Q: Thioredoxin, here from Sphingomonadales, presents a site made largely of small side chains, prolines and leucines, with a lysine and an arginine among them. How can a nanobody grip a surface that mixes modest nonpolar groups with positive charge?

The target is: MAAKITDITGMDFATATADGAAMVLLDLWSPTCAPCKALAPILEDLAADFAGEVQVYKADVSRDQALAERFAARSLPTLALCRGGVEIDRIVGLRSRAQLTLWLESHL

The starting nanobody is: QLQLVESGGGLVQAGGSMRLSCAASGSISGYDMGWHRQAPGKQRELVAAIGGEIIYYDDSVKGRFTISRDNTKNTVYLQMNSLKVEDTAVYYCARMRFRGPITIYWGQGTQVTVSS

Computed backbone of the complex, before any changes:
């Protein structure tokens, strides 16, 4: 399966992620957010590394107030980790690939 | 109110260099500072940013532009080398915070025109 990060801006979360892996990582970001931009290539690597175990999605919260409110995205980037449609953990702010790898592995 | 005043823009030939400055009327310490640009008919885009732990460059300017800051003077700079016609835009300074309340304050912009 080719790993990719699906943009769900403007979509219902449950509907947009229904066909993905049971564990979902949602990147809440905006185009003006420099740490969000720095995180993007790291998330591409993670999407490939965890293909089949974690499905990575993204949403531009400057264009999706409903999703920002649902996940209480008061700071950017916010990485919300969900299982079965329920958020089980989150990270706020830029992290290294190694930090995020260990974090995701701890939930597997 | 916070004011951000850009300077240093103007006309330059392709291949040339230009340095933009942005003076803030208040503290920039603890904020991400950025340069954005808007070409005619295009959306404003982030060009470069400097925060406490990161420096970001858009791929189109990487290796040619350098952002720096002087927190004691509340000033941020953009050194632009090897300028291309496609760099022509209004360049905006921004003071940004993405932790806690998200805030973005914009300067009025300075025109950069690169002629062939």
């Amino acid at each position: 399966m080719a790993a990719k990060i699906t943009d769900i801006t403007g979509m219902d979360f449950a509907t947009a992620t229904a066909d993905g892996a049971a564990m979902v990582l949602l990147d809440l970001w905006s185009p003006t957010c420099a740490p969000c931009k720095a995180l993007a290539p790291i998330l591409e690597d993670l999407a490939a590394d965890f293909a089949g175990e974690v499905q990575v999605y993204k949403a531009d919260v400057s264009r999706d107030q409903a999703l920002a409110e649902r996940f209480a995205a008061r700071s950017l980037p916010t990485l919300a980790l969900c299982r079965g449609g329920v958020e089980i953990d989150r990270i706020v702010g830029l992290r290294s690939r190694a930090q995020l790898t260990l974090w995701l592995e701890s939930h597997l | 109110q916070l004011q951000l005043v850009e300077s240093g823009g103007g006309l330059v030939q392709a291949g040339g260099s230009m340095r933009l400055s942005c003076a803030a009327s208040g503290s920039i310490s603890g904020y991400d500072m950025g340069w954005h640009r808007q070409a005619p008919g295009k959306q404003r885009e982030l060009v470069a940013a400097i925060g406490g732990e990161i420096i970001y460059y858009d791929d189109s300017v990487k290796g040619r532009f350098t952002i720096s800051r002087d927190n004691t003077k509340n000033t941020v700079y953009l050194q632009m080398n090897s300028l291309k016609v496609e760099d022509t835009a209004v360049y905006y300074c921004a003071r940004m915070r993405f932790r806690g309340p998200i805030t973005i304050y914009w300067g009025q912009g300075t025109q950069v025109t690169v002629s062939s």

A: Every verdict here on stronger, weaker or unchanged binding, like every structure, comes from computation rather than measurement. Numbering is sequential, not by an antibody scheme.

The nanobody's Phe98, in CDR3, lies against target Thr32, Cys33, Pro35 and Leu76, with a backbone-to-backbone hydrogen bond to Leu76. Its Ile102 covers target Arg74, Ser75 and Leu76, while its Ile54 and Tyr56, in CDR2, meet a target helix. All changes are in the nanobody, and each mutant is compared with the parent sequence, the best design so far.

Q: What happens with methionine in place of Phe98, aspartate in place of Arg99 and tryptophan in place of Ile102?

A: Affinity is expected to fall sharply. Besides the contacts of Phe98 and Ile102, this puts at risk Arg99's hydrogen bond to the backbone of target Val92, although it removes a positive charge near target Arg95. The mutant has no reliable pose, and no single change can be blamed.

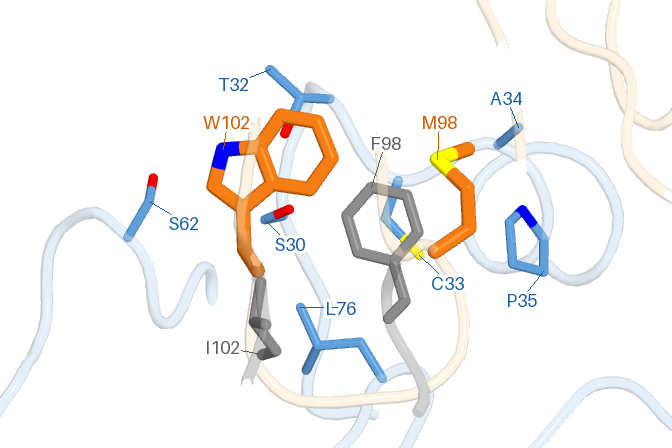
Methionine in place of Phe98 and tryptophan in place of Ile102, laid onto the parent's pose, with old side chains gray, new ones orange and target residues, including Pro35 and Leu76, blue. In every panel, a dashed line is a polar contact in that particular model; a bond that most other predictions lack is treated as absent in the text.

Q: And asparagine in place of Asp32, phenylalanine in place of Tyr56 and leucine in place of Ile102?

A: These are expected to reduce affinity greatly. In the parent, Asp32 grazes target Pro35, Tyr56 rests on target Lys37 and Ile102 covers the loop around target Ser75. Each change is conservative, yet together they leave no dependable pose, for reasons the contacts do not reveal.

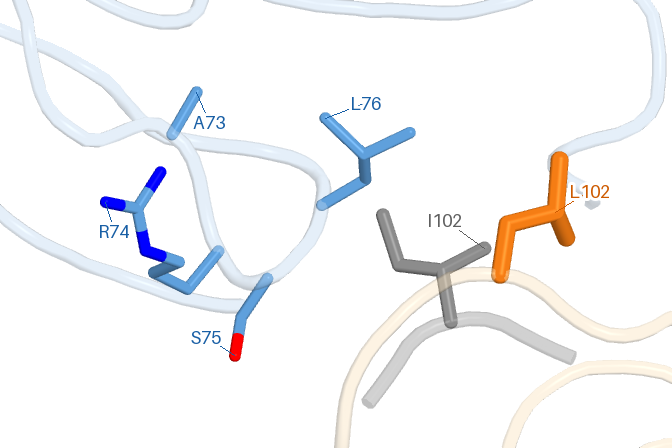
Leucine in place of Ile102, laid onto the parent's pose beside target Arg74, Ser75 and Leu76.

Q: What about phenylalanine in place of Ile54?

A: This is expected to enhance affinity, and the mutant becomes the parent sequence. Isoleucine touches target Ala34 and Pro35; phenylalanine keeps both and reaches Ala38 and Leu94. The broader ring probably covers more of this nonpolar patch, outweighing the lost contact between nanobody Ile104 and target Thr32.

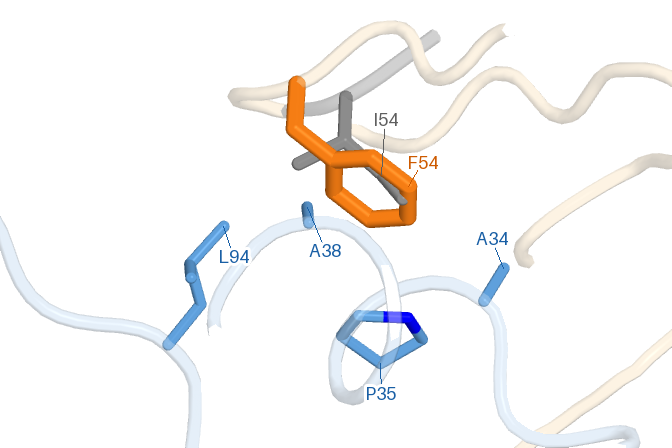
Phenylalanine in place of Ile54, with target Ala34, Pro35, Ala38 and Leu94.

Q: Methionine in place of Phe54, glutamine in place of Phe98 and aspartate in place of Gly100?

A: A large drop in affinity is predicted, with no trustworthy pose. Both rings flanking target Pro35 go, as does the glycine whose backbone hydrogen-bonds to target Ser75. Flexible or polar replacements may fit these surfaces poorly.

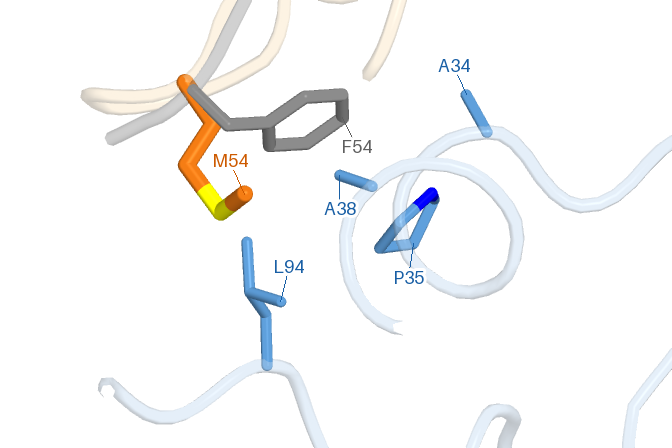
Methionine in place of Phe54, laid onto the parent's pose near target Ala34, Pro35, Ala38 and Leu94.

Q: How about glycine in place of Glu53, isoleucine in place of Phe54 and serine in place of Met96?

A: Expected affinity is much reduced. Isoleucine touches target Pro35 and Leu94 but gives up Ala34 and Ala38. Serine loses methionine's faint contact with target Thr32 and Ala34, and position 53 has no lasting contact either way. Losing the ring is a plausible cause, though not isolated here.

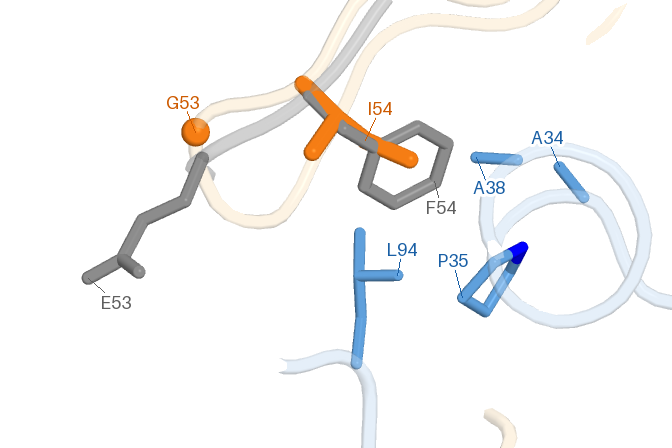
Isoleucine in place of Phe54 and glycine in place of Glu53, with target Ala34, Pro35, Ala38 and Leu94.

Q: Glutamate in place of Asp32, aspartate in place of Phe54 and tyrosine in place of Gly100?

A: That combination is expected to reduce affinity severely. No pose is reliable, but aspartate would bring charge to the nonpolar patch under Phe54, and tyrosine might crowd the backbone's approach to target Ser75. Asp32 has only its light touch on target Pro35 to lose.

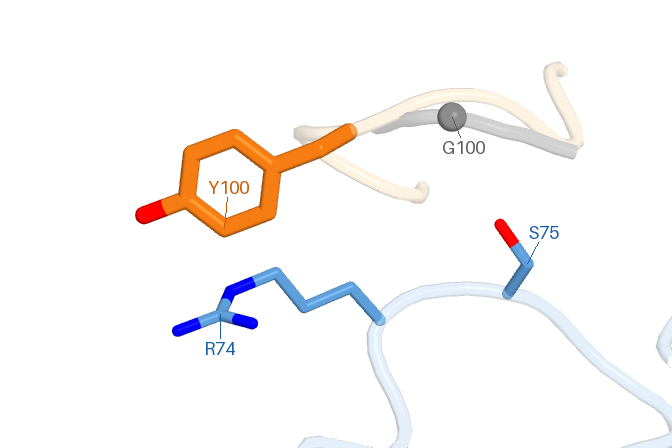
Tyrosine in place of Gly100, laid onto the parent's pose beside target Arg74 and Ser75.

Q: What does serine in place of Asp32 do?

A: It is expected to reduce affinity greatly. Aspartate only brushes target Pro35, and serine makes no consistent contact. So small a difference does not explain the loss.

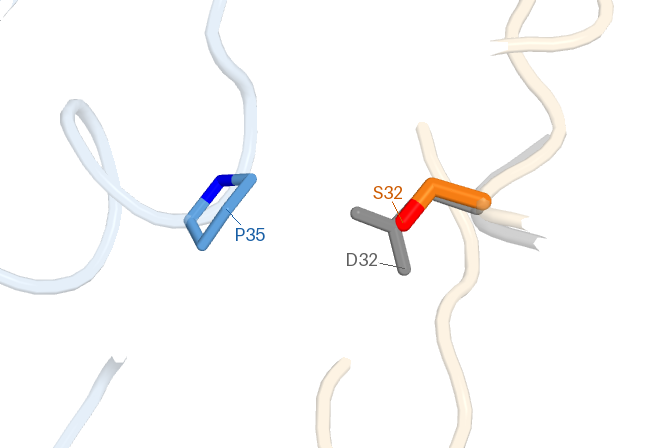
Serine in place of Asp32, near target Pro35.

Q: And tryptophan in place of Tyr56, serine in place of Met96 and serine in place of Arg99?

A: Together they are expected to enhance affinity, and all are carried forward. Tryptophan rests on target Lys37 as tyrosine does, perhaps offering more surface to the lysine's hydrocarbon stem. Position 96 loses its faint contacts, while Ser99, like Arg99 in this parent, just skims target Ser75. Nanobody Ile102 also gains contact with that serine. The credit cannot be divided.

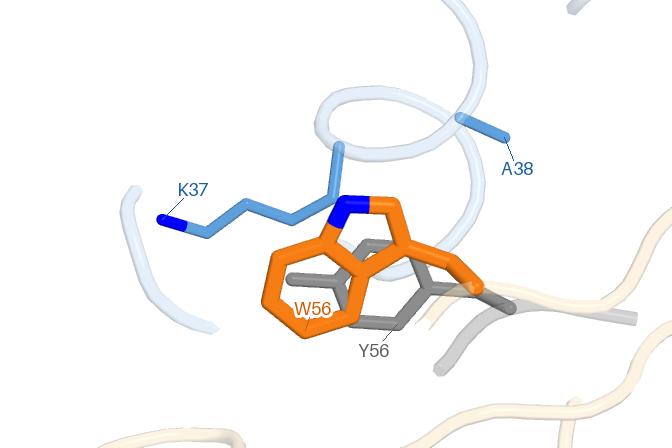
Tryptophan in place of Tyr56, with target Lys37 and Ala38.

Q: Isoleucine in place of Ser29, isoleucine in place of Phe54 and tyrosine in place of Trp56?

A: Predicted affinity is reduced. Position 29 has no stable contact before or after, and tyrosine still meets target Lys37. Position 54 loses target Ala38 and Leu94, again suggesting that the ring's reach matters.

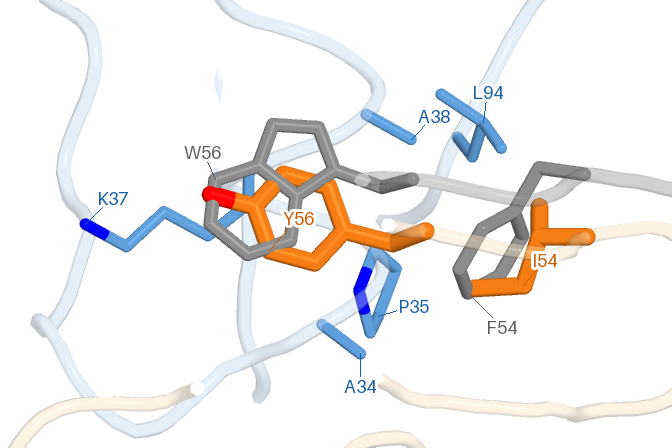
Isoleucine in place of Phe54 and tyrosine in place of Trp56, with target Lys37, Ala38 and Leu94.

Q: What of leucine in place of Phe54, leucine in place of Phe98 and valine in place of Ile102?

A: A steep fall in affinity is expected, and the mutant cannot be placed with confidence. The parent's residues cover the target from Ala38 across Pro35 to Leu76. Their replacements are nonpolar but smaller, so hydrophobicity alone seems insufficient.

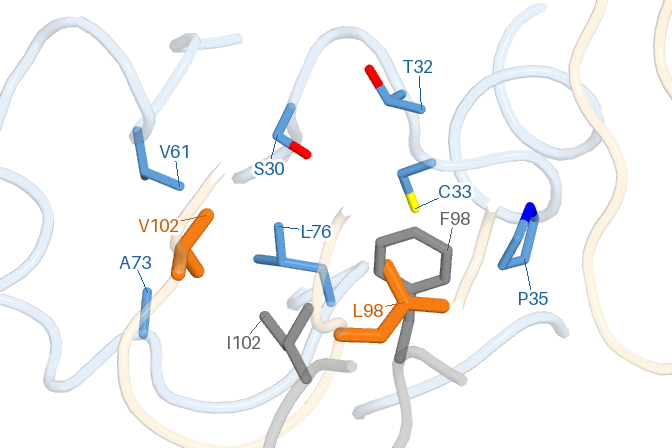
Leucine in place of Phe98 and valine in place of Ile102, with target Thr32, Cys33, Pro35 and Leu76.

Q: Tyrosine in place of Asp32?

A: This is expected to reduce affinity sharply. Aspartate's glancing contact with target Pro35 offers no explanation, and tyrosine yields no dependable pose to inspect.

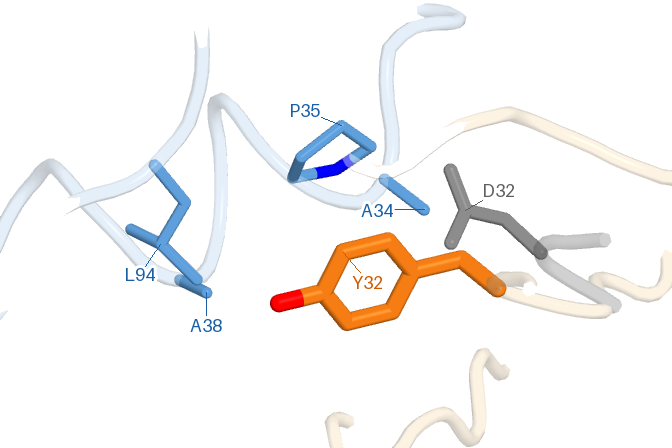
Tyrosine in place of Asp32, near target Ala34 and Pro35.

Q: And tyrosine in place of Asp32 with aspartate in place of Gly52 and asparagine in place of Arg97?

A: This mutant is expected to enhance affinity and becomes the parent sequence. Tyr32 now sits against target Pro35, a common pairing of aromatic ring and proline, and nanobody Trp106 gains contact with target Thr32. Positions 52 and 97 make no persistent target contact, before or after. Since tyrosine alone fares badly, one or both companions may help indirectly, perhaps by reshaping the loops.

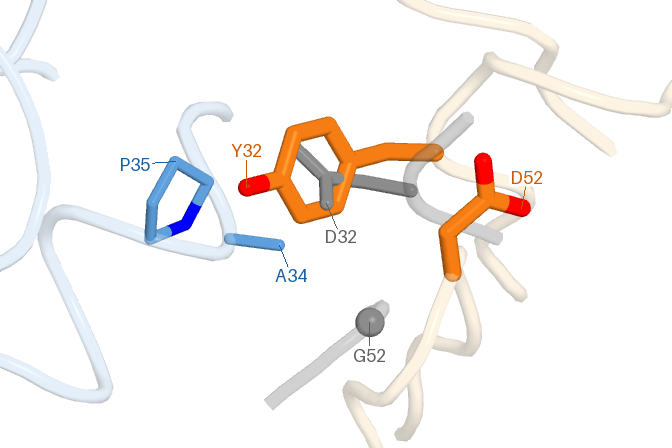
Tyrosine in place of Asp32 and aspartate in place of Gly52, with target Ala34 and Pro35.

Q: Arginine in place of Tyr32, aspartate in place of Phe54 and proline in place of Phe98?

A: Much lower affinity is predicted, without a credible pose. The rings around target Pro35 all disappear. Proline also lacks an amide hydrogen, which could compromise the backbone bond to target Leu76.

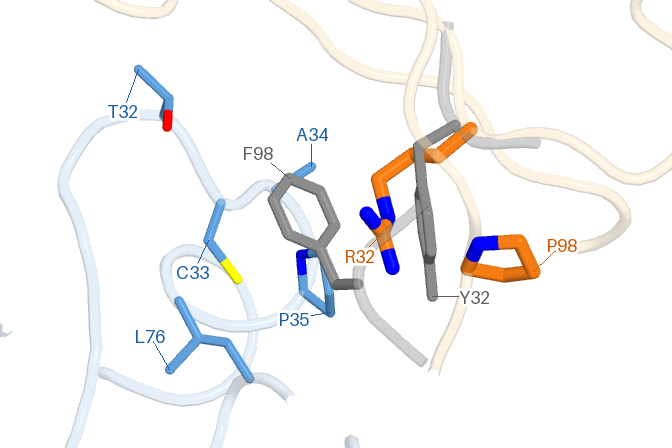
Proline in place of Phe98 and arginine in place of Tyr32, laid onto the parent's pose near target Cys33, Pro35 and Leu76.

Q: What about leucine in place of Phe98 alone?

A: It is expected to reduce affinity greatly. Phenylalanine spans target Thr32, Cys33, Pro35 and Leu76, whereas leucine gives no reliable pose. This isolates the position and suggests that a shorter, branched side chain cannot stand in for the flat ring.

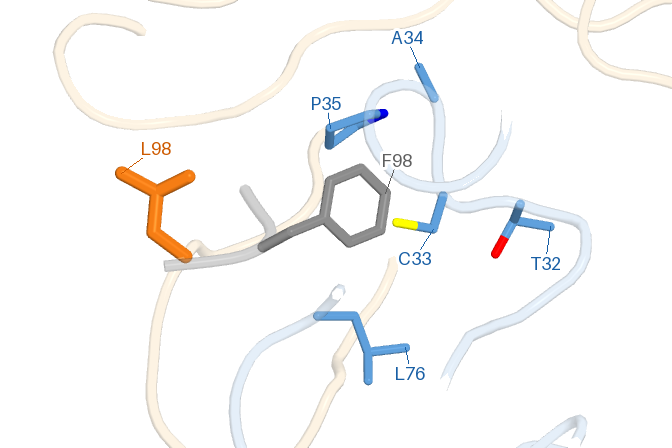
Leucine in place of Phe98, with target Thr32, Cys33, Pro35 and Leu76.

Q: Phenylalanine in place of Tyr32, proline in place of Phe54 and tyrosine in place of Trp56?

A: Expected affinity drops a long way. Phe32 keeps target Pro35, but Pro54 leaves the nonpolar patch, and Tyr56 holds target Lys37 without Ala38, which tryptophan reaches in this parent. The nanobody seems to shift: its His36 and Trp106 lose target Thr32, while its Leu46 and Ile55 gain target Lys37 and Ala34, respectively.

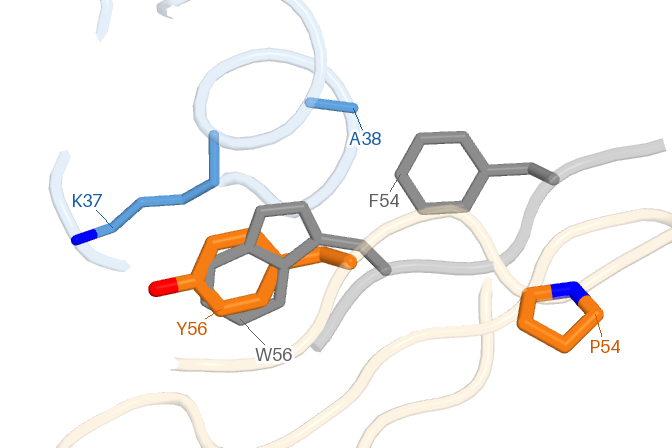
Proline in place of Phe54 and tyrosine in place of Trp56, with the parent laid onto the new pose beside target Lys37 and Ala38.

Q: And asparagine in place of Ser99?

A: Affinity is expected to stay about the same, so the parent sequence stands. Both small polar residues merely graze target Ser75, which may be why the swap matters little.

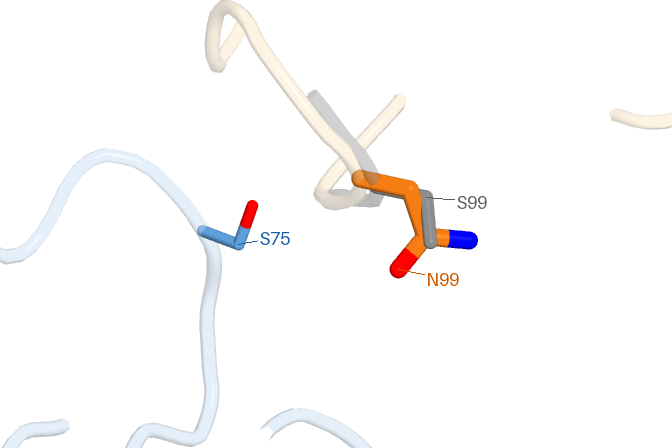
Asparagine in place of Ser99, beside target Ser75.

Q: Which design is best overall?

A: It carries Tyr32, Asp52, Phe54, Trp56, Ser96, Asn97 and Ser99, has a confidently modelled interface, and is predicted to bind far better than the start.

Its sequence is: QLQLVESGGGLVQAGGSMRLSCAASGSISGYYMGWHRQAPGKQRELVAAIGDEFIWYDDSVKGRFTISRDNTKNTVYLQMNSLKVEDTAVYYCARSNFSGPITIYWGQGTQVTVSS

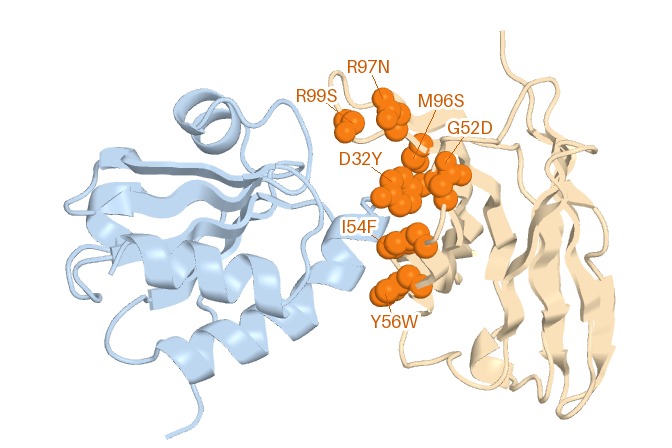
The final complex, with the target pale blue, the nanobody pale orange and side chains that differ from the start as orange spheres.

Q: What does this target want from a binder?

A: The predictions favor aromatic rings around target Pro35. The clearest cases are nanobody Phe98, bridging to target Leu76, and Phe54, reaching target Ala38 and Leu94. Trp56 on target Lys37 and Tyr32 on target Pro35 are supported only alongside their companion changes.

They also favor keeping Gly100 for its backbone bond to target Ser75 and Ile102 against the same loop, though neither is changed alone. Framework His36, Leu46 and Trp106 complete the interface on target Thr32 and Ala34, and nanobody position 99 accepts serine or asparagine.

They argue against smaller, charged or proline replacements for the two phenylalanines, and against assuming that a lightly contacting position, such as the nanobody's 32, is free to change on its own.